Side-Chain Replacements in an Antibody Fv Modelled against ParA

The target was the chromosome partitioning protein ParA from Gammaproteobacteria, possibly a single domain of it.

Target sequence: MSIQNIRLLLNQLQDEIRTTDLDPETRRMIEDLEAEVQSVHDIDSDDADRDMDGADTTQIAEQATLLETRFAAEHPTAERVMREIINTLARIGI

Starting Fv, with heavy (HC) and light (LC) chains each numbered sequentially: VH: EVQLVESGGGLVQPGGSLRLSCAASGFTFSDYIMVWVRQAPGKGLEWVAFINSGGNKKYYADTMKGRFTISRDNSKNTLYLQMNSLRAEDTAVYYCTRLVVLDADQNVWGQGTLVTVSS VL: DIQMTQSPSSLSASVGDRVTITCSASSSVVLLYWYQQKPGKSPKPWIYRASYLASGVPSRFSGSGSGTDFTLTISSLQPEDFATYYCQHFSGSSSTFGQGTKVEIK

The two are predicted to dock like this:
């Protein structure tokens, strides 16, 4: 289940940055991405009529791209986890 | 193999209507954003419309609003573009595309279908 | 809608030249793409998310930039690179292409 894999990767990202002194803006960006991902329902959800909104998935892609860029400059281990998140998002059509 | 095949293009008079179809194969159509892009002869690319995976969110370029309707039938793996009140400036090749925003290697373009609006 | 302006609109260059094409957005964008198109063919994804090369794109191509200003660079132009290049943004529920840059043989 690809969306649940993204949630696991986001937890891994949180673990990776737990001991890192990140600026508040970067922490907010991660929280915003988690909230957007949580709003997406997979096919197995009891609320199966909820669509993935095209605008919402584009917003997820924008947020993920911004985070990748920020970690590439400053946090190589978080960048690697973020790359895996991006690859997993792409596999589900985002 | 992922394929998109457009059809329904042709010659139509100004004020007329035309419905384009795009048949998708080789992937789970209902998982993906679909897009129409057009290109007038000798001109650049122009985005026309975008539809989410479930078909309930539709977005149009400002110049198309009110005349064109994008739709999809996920049970038939088919994307549609209904074009009404056609004008000479709508003459173009119309491309169907699958959009994966994060990975361009997954983006697919059809070969296009020509719409000619002429008296 | 965000306007995308490419510069130049066309250029003539020789094999081996370094070529730079710019794309300027009327307001900040994140998801920036480049396409290559040859006459009579569908556009091909070329660069995505500003700097990632699509599969099969030669390493002489590069993309850079952020915010409103982006570039596509060809370090040493080859005969197969003569084509029209388009930039595109995708933002929320809208998208706009630049007008294109035609690269021709001198």
């Amino acid at each position: 289940m690809s969306i649940q894999n993204i949630r696991l990767l986001l937890n891994q990202l949180q673990d990776e940055i737990r001991t890192t002194d990140l600026d508040p803006e970067t922490r907010r960006m991660i929280e915003d991405l988690e909230a957007e991902v949580q709003s997406v329902h997979d096919i197995d959800s009891d609320d199966a009529d909820r669509d993935m909104d095209g605008a919402d998935t584009t917003q997820i892609a924008e947020q993920a791209t911004l985070l990748e860029t920020r970690f590439a400059a400053e946090h190589p281990t978080a960048e690697r986890v973020m790359r895996e998140i991006i690859n997993t998002l792409a596999r589900i059509g985002i | 193999e992922v394929q998109l095949v457009e059809s329904g293009g042709g010659l139509v008079q100004p004020g007329g209507s035309l419905r384009l179809s795009c048949a998708a194969s080789g992937f789970t159509f209902s998982d993906y954003i679909m897009v129409w892009v057009r290109q007038a002869p000798g001109k650049g690319l122009e985005w026309v419309a975008f539809i989410n995976s479930g078909g309930n969110k539709k977005y149009y370029a400002d110049t198309m609003k009110g005349r064109f309707t994008i739709s999809r039938d996920n049970s038939k793996n088919t994307l549609y573009l209904q074009m009404n009140s056609l004008r000479a400036e709508d003459t173009a090749v119309y491309y169907c595309t699958r959009l994966v925003v994060l990975d361009a290697d997954q983006n697919v373009w059809g070969q296009g279908t020509l719409v000619t609006v002429s008296s | 809608d965000i306007q995308m302006t490419q510069s130049p609109s066309s250029l003539s260059a020789s094999v081996g030249d370094r070529v730079t094409i710019t794309c300027s957005a009327s307001s900040s964008v994140v998801l920036l793409y480049w396409y290559q198109q040859k006459p009579g063919k569908s556009p091909k994804p070329w660069i995505y998310r500003a700097s990632y090369l699509a599969s099969g794109v030669p390493s002489r191509f590069s993309g850079s930039g952020s915010g409103t200003d982006f570039t596509l660079t060809i370090s040493s132009l080859q005969p197969e690179d003569f084509a029209t290049y388009y930039c595109q943004h995708f933002s929320g529920s809208s998208s706009t292409f630049g007008q294109g840059t035609k690269v021709e043989i001198k």

All structures and effects on binding were computed rather than measured, and they may be mistaken.

The first mutant combined HC S53L, HC V101F and LC Y52H. Its complex with ParA was predicted to be tighter than that of the starting design. HC Val101, in the third complementarity-determining region (CDR-H3), had rested against ParA Ala61. The larger phenylalanine also reached Thr57, Thr58 and Ile94, and it preserved the main-chain hydrogen bond to Ile94. HC Leu53 in CDR-H2 only grazed ParA Met52, as the serine had, and LC His52 in CDR-L2 took over the tyrosine's hydrogen bond to ParA Glu68. The broader packing at position 101 was the most visible change, although this mutant alone could not apportion the credit. All three replacements were carried forward, and the mutant became the parent, the best design so far and the basis for further changes.

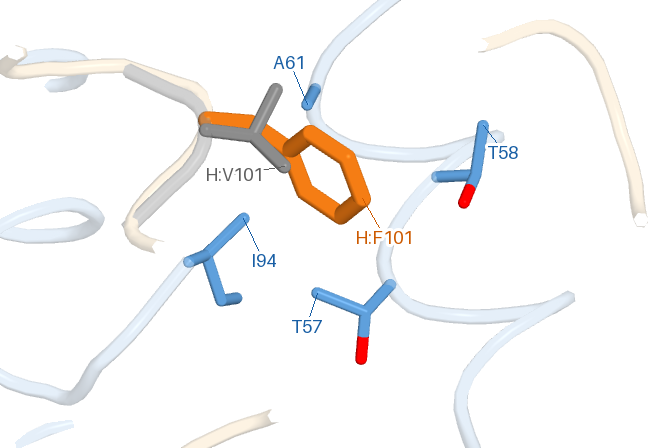
HC V101F beside ParA Thr57, Thr58, Ala61 and Ile94, with the old side chain in gray, the new one in orange and target residues in blue. The close-ups each come from a single predicted structure, whose polar contacts are dashed; some don't hold up in repeat predictions, and the text doesn't count them.

The replacement HC V100F, in CDR-H3, weakened predicted binding. Valine and phenylalanine both lay against ParA Ala90 and Gly93, so the ring found no new partner. Meanwhile, HC Gln106 lost its hydrogen bond to the backbone of Ala90. The extra bulk probably disturbed the fit of the loop against the end of the target helix. The parent was retained.

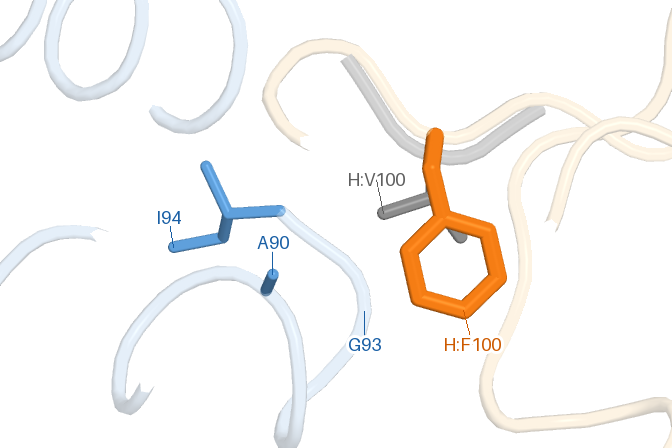
HC V100F beside ParA Ala90, Gly93 and Ile94.

For HC L53F, the computed effect on binding was strongly negative. The parent's leucine made only glancing contact with ParA Met52, yet the mutant could not be placed on the target with confidence. A rigid aromatic ring may have been harder to accommodate than serine or leucine, but the contacts did not explain so large an effect. Leucine was kept.

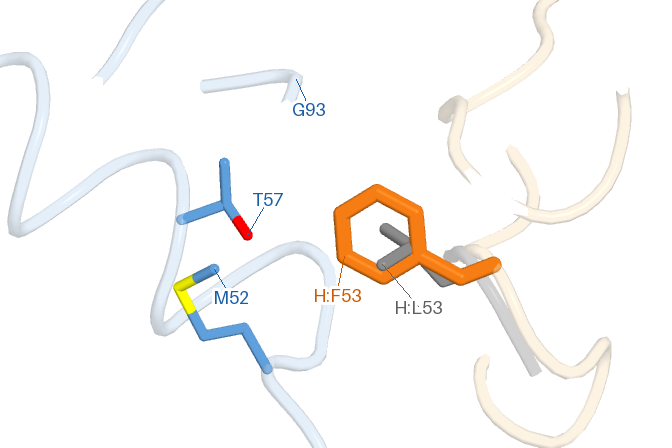
HC L53F laid onto the parent's pose, near ParA Met52, Thr57 and Gly93.

The complex bearing the reversion HC F101V was predicted to be looser than that of the parent. Valine held on to ParA Ala61 and the main-chain hydrogen bond with Ile94, but gave up the packing against Thr57, Thr58 and Ile94. Because the other two early replacements were still present, this mutant isolated the value of HC Phe101. Its ring presumably helped by covering threonine methyl groups and nonpolar surface beyond the reach of valine, and it stayed in the design.

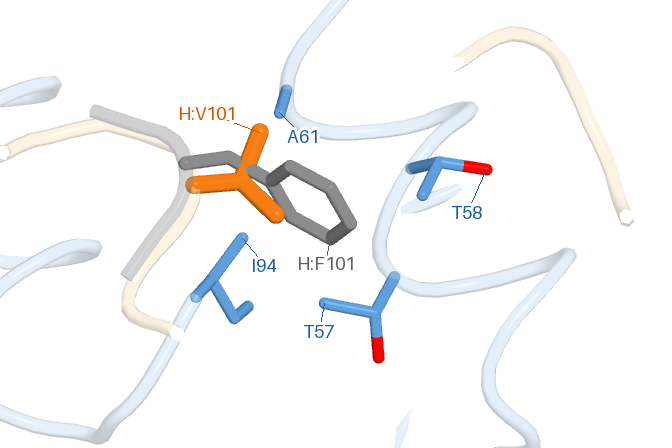
HC F101V beside ParA Thr57, Thr58, Ala61 and Ile94.

HC K57F, in CDR-H2, greatly weakened predicted binding. The parent's lysine lay against ParA Asp53, whereas the mutant had no reliable binding geometry. This stretch of the target is rich in aspartate, and a flexible, positively charged side chain probably suited it better than a hydrophobic ring, even without a defined salt bridge. The replacement was discarded.

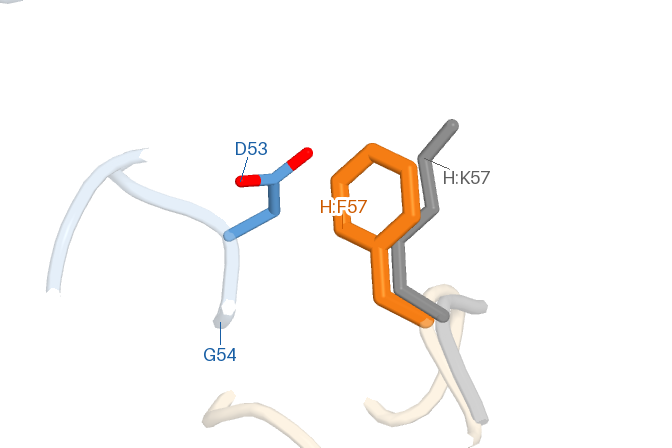
HC K57F laid onto the parent's pose, near ParA Asp53 and Gly54.

With HC K57Y, the calculated outcome was strongly unfavorable for binding. Tyrosine offered a hydroxyl group that could in principle donate a hydrogen bond to ParA Asp53, but again no dependable complex emerged. Adding polarity to the ring evidently did not make up for the charge or flexibility of lysine, which was retained.

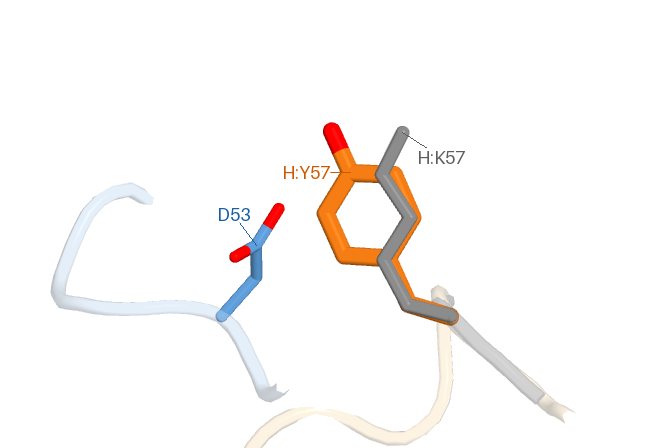
HC K57Y laid onto the parent's pose, near ParA Asp53.

The mutant carrying HC N52D, F101I and L102N was expected to form a much looser complex than the parent. In CDR-H2, HC Asn52 had touched ParA Asp53, while the aspartate made no lasting contact, perhaps because like charges repelled. HC Ile101 still met Thr58 and Ala61 but no longer packed against Thr57 or Ile94. In CDR-H3, HC Leu102 had occupied a hydrophobic patch formed by ParA Ala61, Ile86, Leu89, Ala90 and Ile94. Asparagine added a hydrogen bond to the Ile94 backbone but lost Ala61 and Leu89.

Other contacts shifted too. HC Asn56 gained a hydrogen bond to ParA Asp53, while LC Gly92 lost one to Thr58 and HC Lys57 left Asp53. Any of the three replacements could have contributed to the decline, and none was kept.

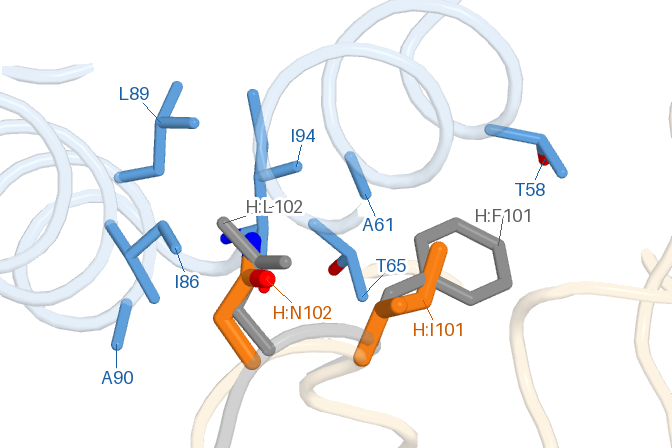
HC L102N and F101I beside ParA Thr58, Ala61, Thr65, Ile86, Leu89, Ala90 and Ile94.

Together, HC Y59F and L102E sharply reduced predicted binding, and the position of the Fv on the target became uncertain. HC Tyr59, in CDR-H2, had only brushed ParA Gly54 and Ala55, and its replacement removed just a hydroxyl group. Glutamate at position 102 would have brought a charge into the hydrophobic patch, where shedding its water would be costly. That was the more plausible cause, although the two effects were not separated. The parent was unchanged.

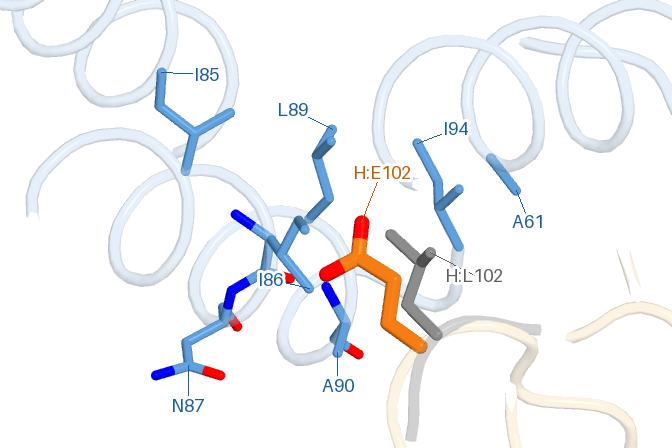
HC L102E laid onto the parent's pose, near ParA Ala61, Ile86, Leu89, Ala90 and Ile94.

For the combination of HC V100Q, HC L102F and LC L31V, the computed effect on binding was strongly negative. HC Gln100 formed a hydrogen bond to the backbone of ParA Ala90, but HC Gln106 lost its own bond to that backbone. HC Phe102 reached Ala64, yet lost both the contact with Ala90 and the main-chain hydrogen bond to Ile94, suggesting that the ring had displaced the loop. In CDR-L1, LC Val31 touched ParA Ala61 and Glu62 just as leucine had. All three replacements were dropped.

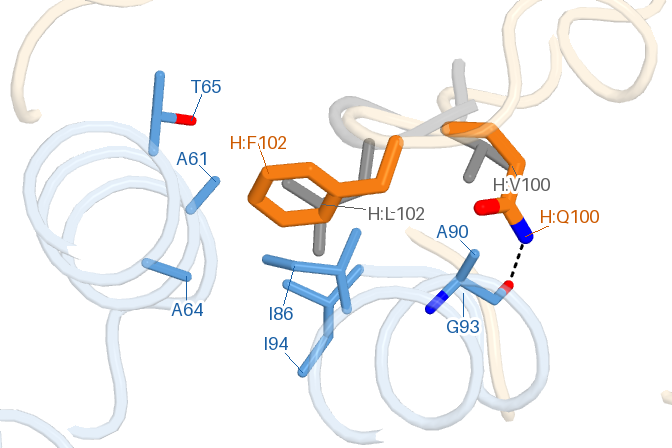
HC L102F and V100Q beside ParA Ala61, Ala64, Thr65, Ile86, Ala90, Gly93 and Ile94.

The complex bearing HC G54E and V100Q was predicted to be looser than that of the parent. HC Gly54, in CDR-H2, had no persistent target contact, and the glutamate merely skimmed ParA Arg50 without forming a salt bridge. HC Gln100 kept the valine's packing on Ala90 and Gly93 and again bonded to the Ala90 backbone, while HC Gln106 again lost its bond. That loss had now accompanied both phenylalanine and glutamine at position 100, which suggested crowding by larger side chains, though G54E may also have carried a cost. Neither replacement was adopted.

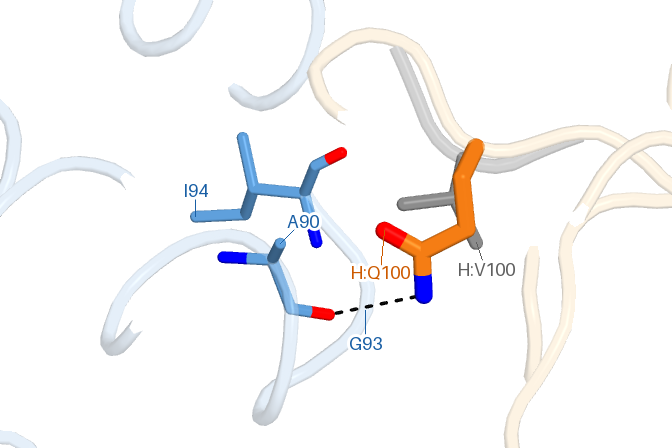
HC V100Q beside ParA Ala90, Gly93 and Ile94.

The replacements HC K57S, Y59F and L99I greatly weakened modelled binding and left no trustworthy arrangement of the complex. HC Tyr59 had been only marginally involved, as had HC Leu99, which lay near ParA Gly93 at the base of CDR-H3. Serine removed the positive charge beside ParA Asp53 without adding bulk. The result was consistent with a need for lysine at position 57, but Y59F had also appeared in an earlier strongly impaired mutant and could not be cleared. The parent was retained.

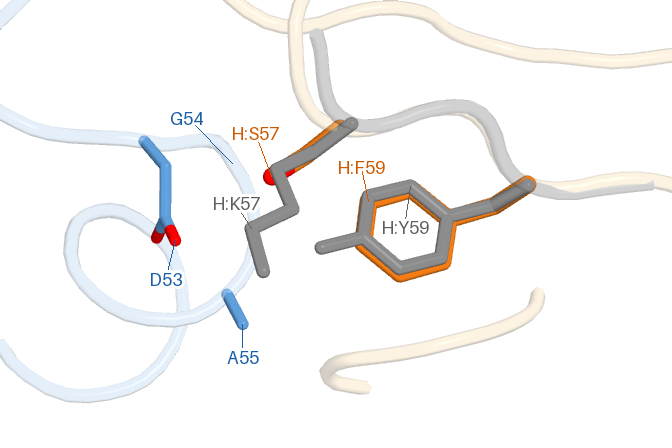
HC Y59F and K57S laid onto the parent's pose, near ParA Asp53, Gly54 and Ala55.

With HC L102I and LC H52F, the calculated outcome was negative for binding. Isoleucine preserved all the leucine's contacts, including the main-chain hydrogen bond. LC Phe52, lacking the polar group of histidine or tyrosine, could not hydrogen-bond to ParA Glu68 and made only slight contact with it. Elsewhere, HC Lys57 left Asp53, while new contacts, including a hydrogen bond from HC Ser30 to Arg50, were not enough to compensate. The lost bond to Glu68 was a reasonable explanation, though the different branching of isoleucine may also have mattered. Both replacements were set aside.

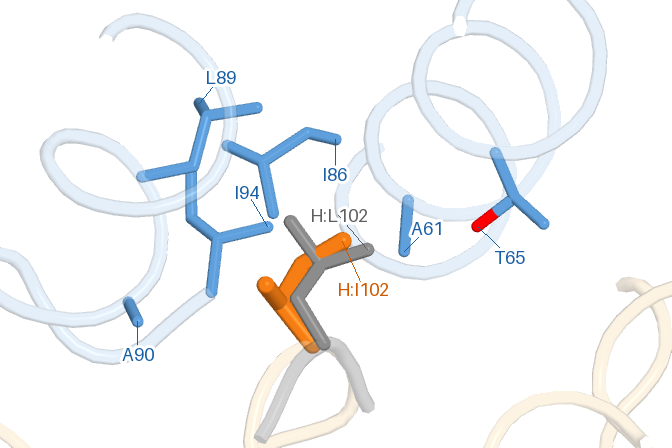
HC L102I beside ParA Ala61, Thr65, Ile86, Leu89, Ala90 and Ile94.

The complex bearing HC L102S alone was expected to be looser than that of the parent. Serine kept the main-chain hydrogen bond to ParA Ile94, added another bond to that backbone, and still touched Ile86 and Ala90. However, it no longer packed against Ala61, Leu89 or Ile94, and HC Lys57 again lost contact with Asp53. An extra hydrogen bond apparently could not repay the loss of buried nonpolar surface. Leucine remained in place.

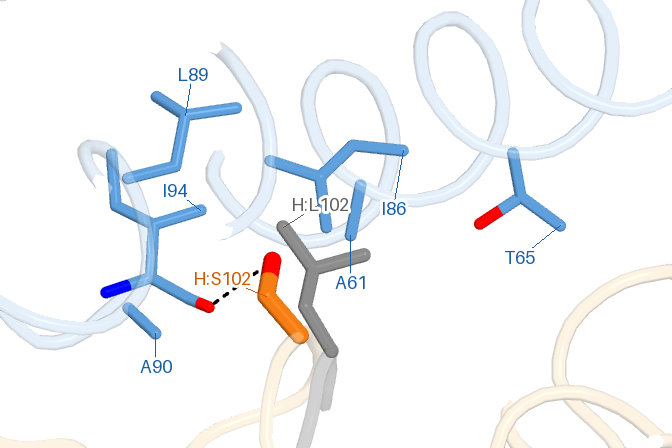
HC L102S beside ParA Ala61, Thr65, Ile86, Leu89, Ala90 and Ile94.

HC I33R, in CDR-H1, strengthened predicted binding. Isoleucine had simply rested against ParA Thr57. Arginine maintained that packing and added a salt bridge to Asp51, along with hydrogen bonds to Thr57 and the backbone of Gly93. Its length and its guanidinium group, which can donate hydrogen bonds in several directions, probably allowed it to link the acidic stretch of ParA with the end of the chain. This mutant became the parent.

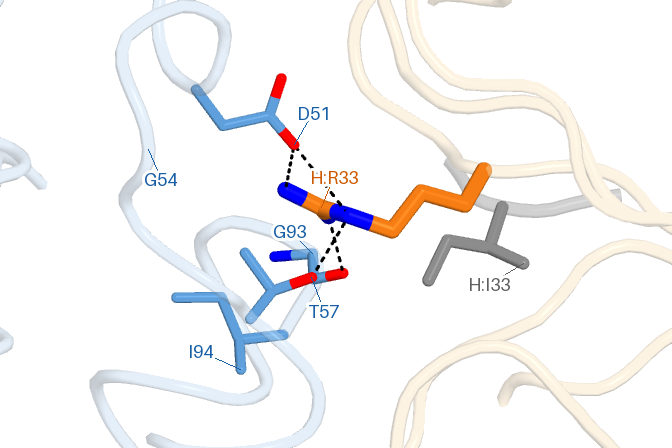
HC I33R beside ParA Asp51, Gly54, Thr57, Gly93 and Ile94.

For HC N56Y with L99W, the computed effect on binding was positive relative to this new parent. In CDR-H2, HC Asn56 had lain against ParA Met52, whereas the tyrosine formed a hydrogen bond to the backbone of Gly54. HC Trp99, like the leucine, hardly touched Gly93. The surrounding polar network also rearranged. HC Arg33 gained a salt bridge to ParA Asp53 and lost its hydrogen bond to Thr57, HC Asn52 switched its hydrogen bond from Asp51 to Asp53, and HC Ser30 bonded to Arg50. The gain may have come from this reorganization, but it could not be assigned to either replacement alone. Both were kept.

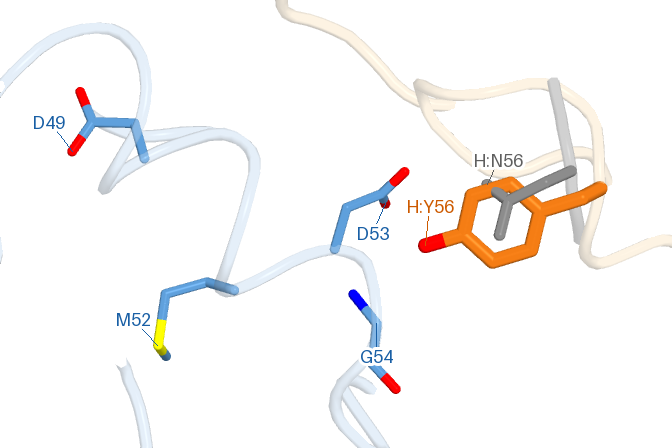
HC N56Y beside ParA Asp49, Met52, Asp53 and Gly54.

This mutant was the best design overall. It carried HC I33R, S53L, N56Y, L99W and V101F together with LC Y52H, had a confidently modelled interface, and was predicted to bind far better than the starting design.

Final Fv sequence: VH: EVQLVESGGGLVQPGGSLRLSCAASGFTFSDYRMVWVRQAPGKGLEWVAFINLGGYKKYYADTMKGRFTISRDNSKNTLYLQMNSLRAEDTAVYYCTRWVFLDADQNVWGQGTLVTVSS VL: DIQMTQSPSSLSASVGDRVTITCSASSSVVLLYWYQQKPGKSPKPWIYRASHLASGVPSRFSGSGSGTDFTLTISSLQPEDFATYYCQHFSGSSSTFGQGTKVEIK

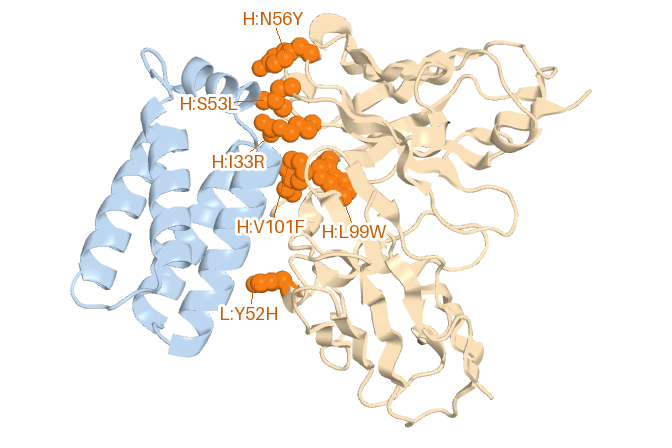
The whole final complex, with ParA in pale blue, the Fv in pale orange and the side chains that differ from the start as orange spheres.

Taken together, the predictions favored a closely fitted hydrophobic center on CDR-H3. HC position 101 was best served by phenylalanine, spread over ParA Thr57, Thr58, Ala61 and Ile94. Position 102 favored leucine, which packed against Ala61, Ile86, Leu89 and Ile94 while its main chain bonded to Ile94. Position 100 favored a compact valine over Ala90 and Gly93, which let HC Gln106 bond to the Ala90 backbone.

Around this center, the models favored polar complementarity. HC Arg33 and Lys57 supplied positive charge beside the acidic stretch around ParA Asp53, HC Asn52 and Tyr56 supplied hydrogen bonds, and HC Ser30 and Asp31 engaged Arg50. On the light chain, Val30 and Leu31 covered the target helix from Ala61 to Leu66, while Glu68 was met by LC Arg49 and a hydrogen-bonding side chain at LC position 52.

The predictions argued against aromatic rings at HC positions 53, 57 and 100, and against shrinking Phe101 or making position 102 polar. With less certainty, because the replacements came in combination, they also disfavored a ring or a charge at HC position 102, new acidic residues in CDR-H2, and loss of the hydrogen bond to ParA Glu68.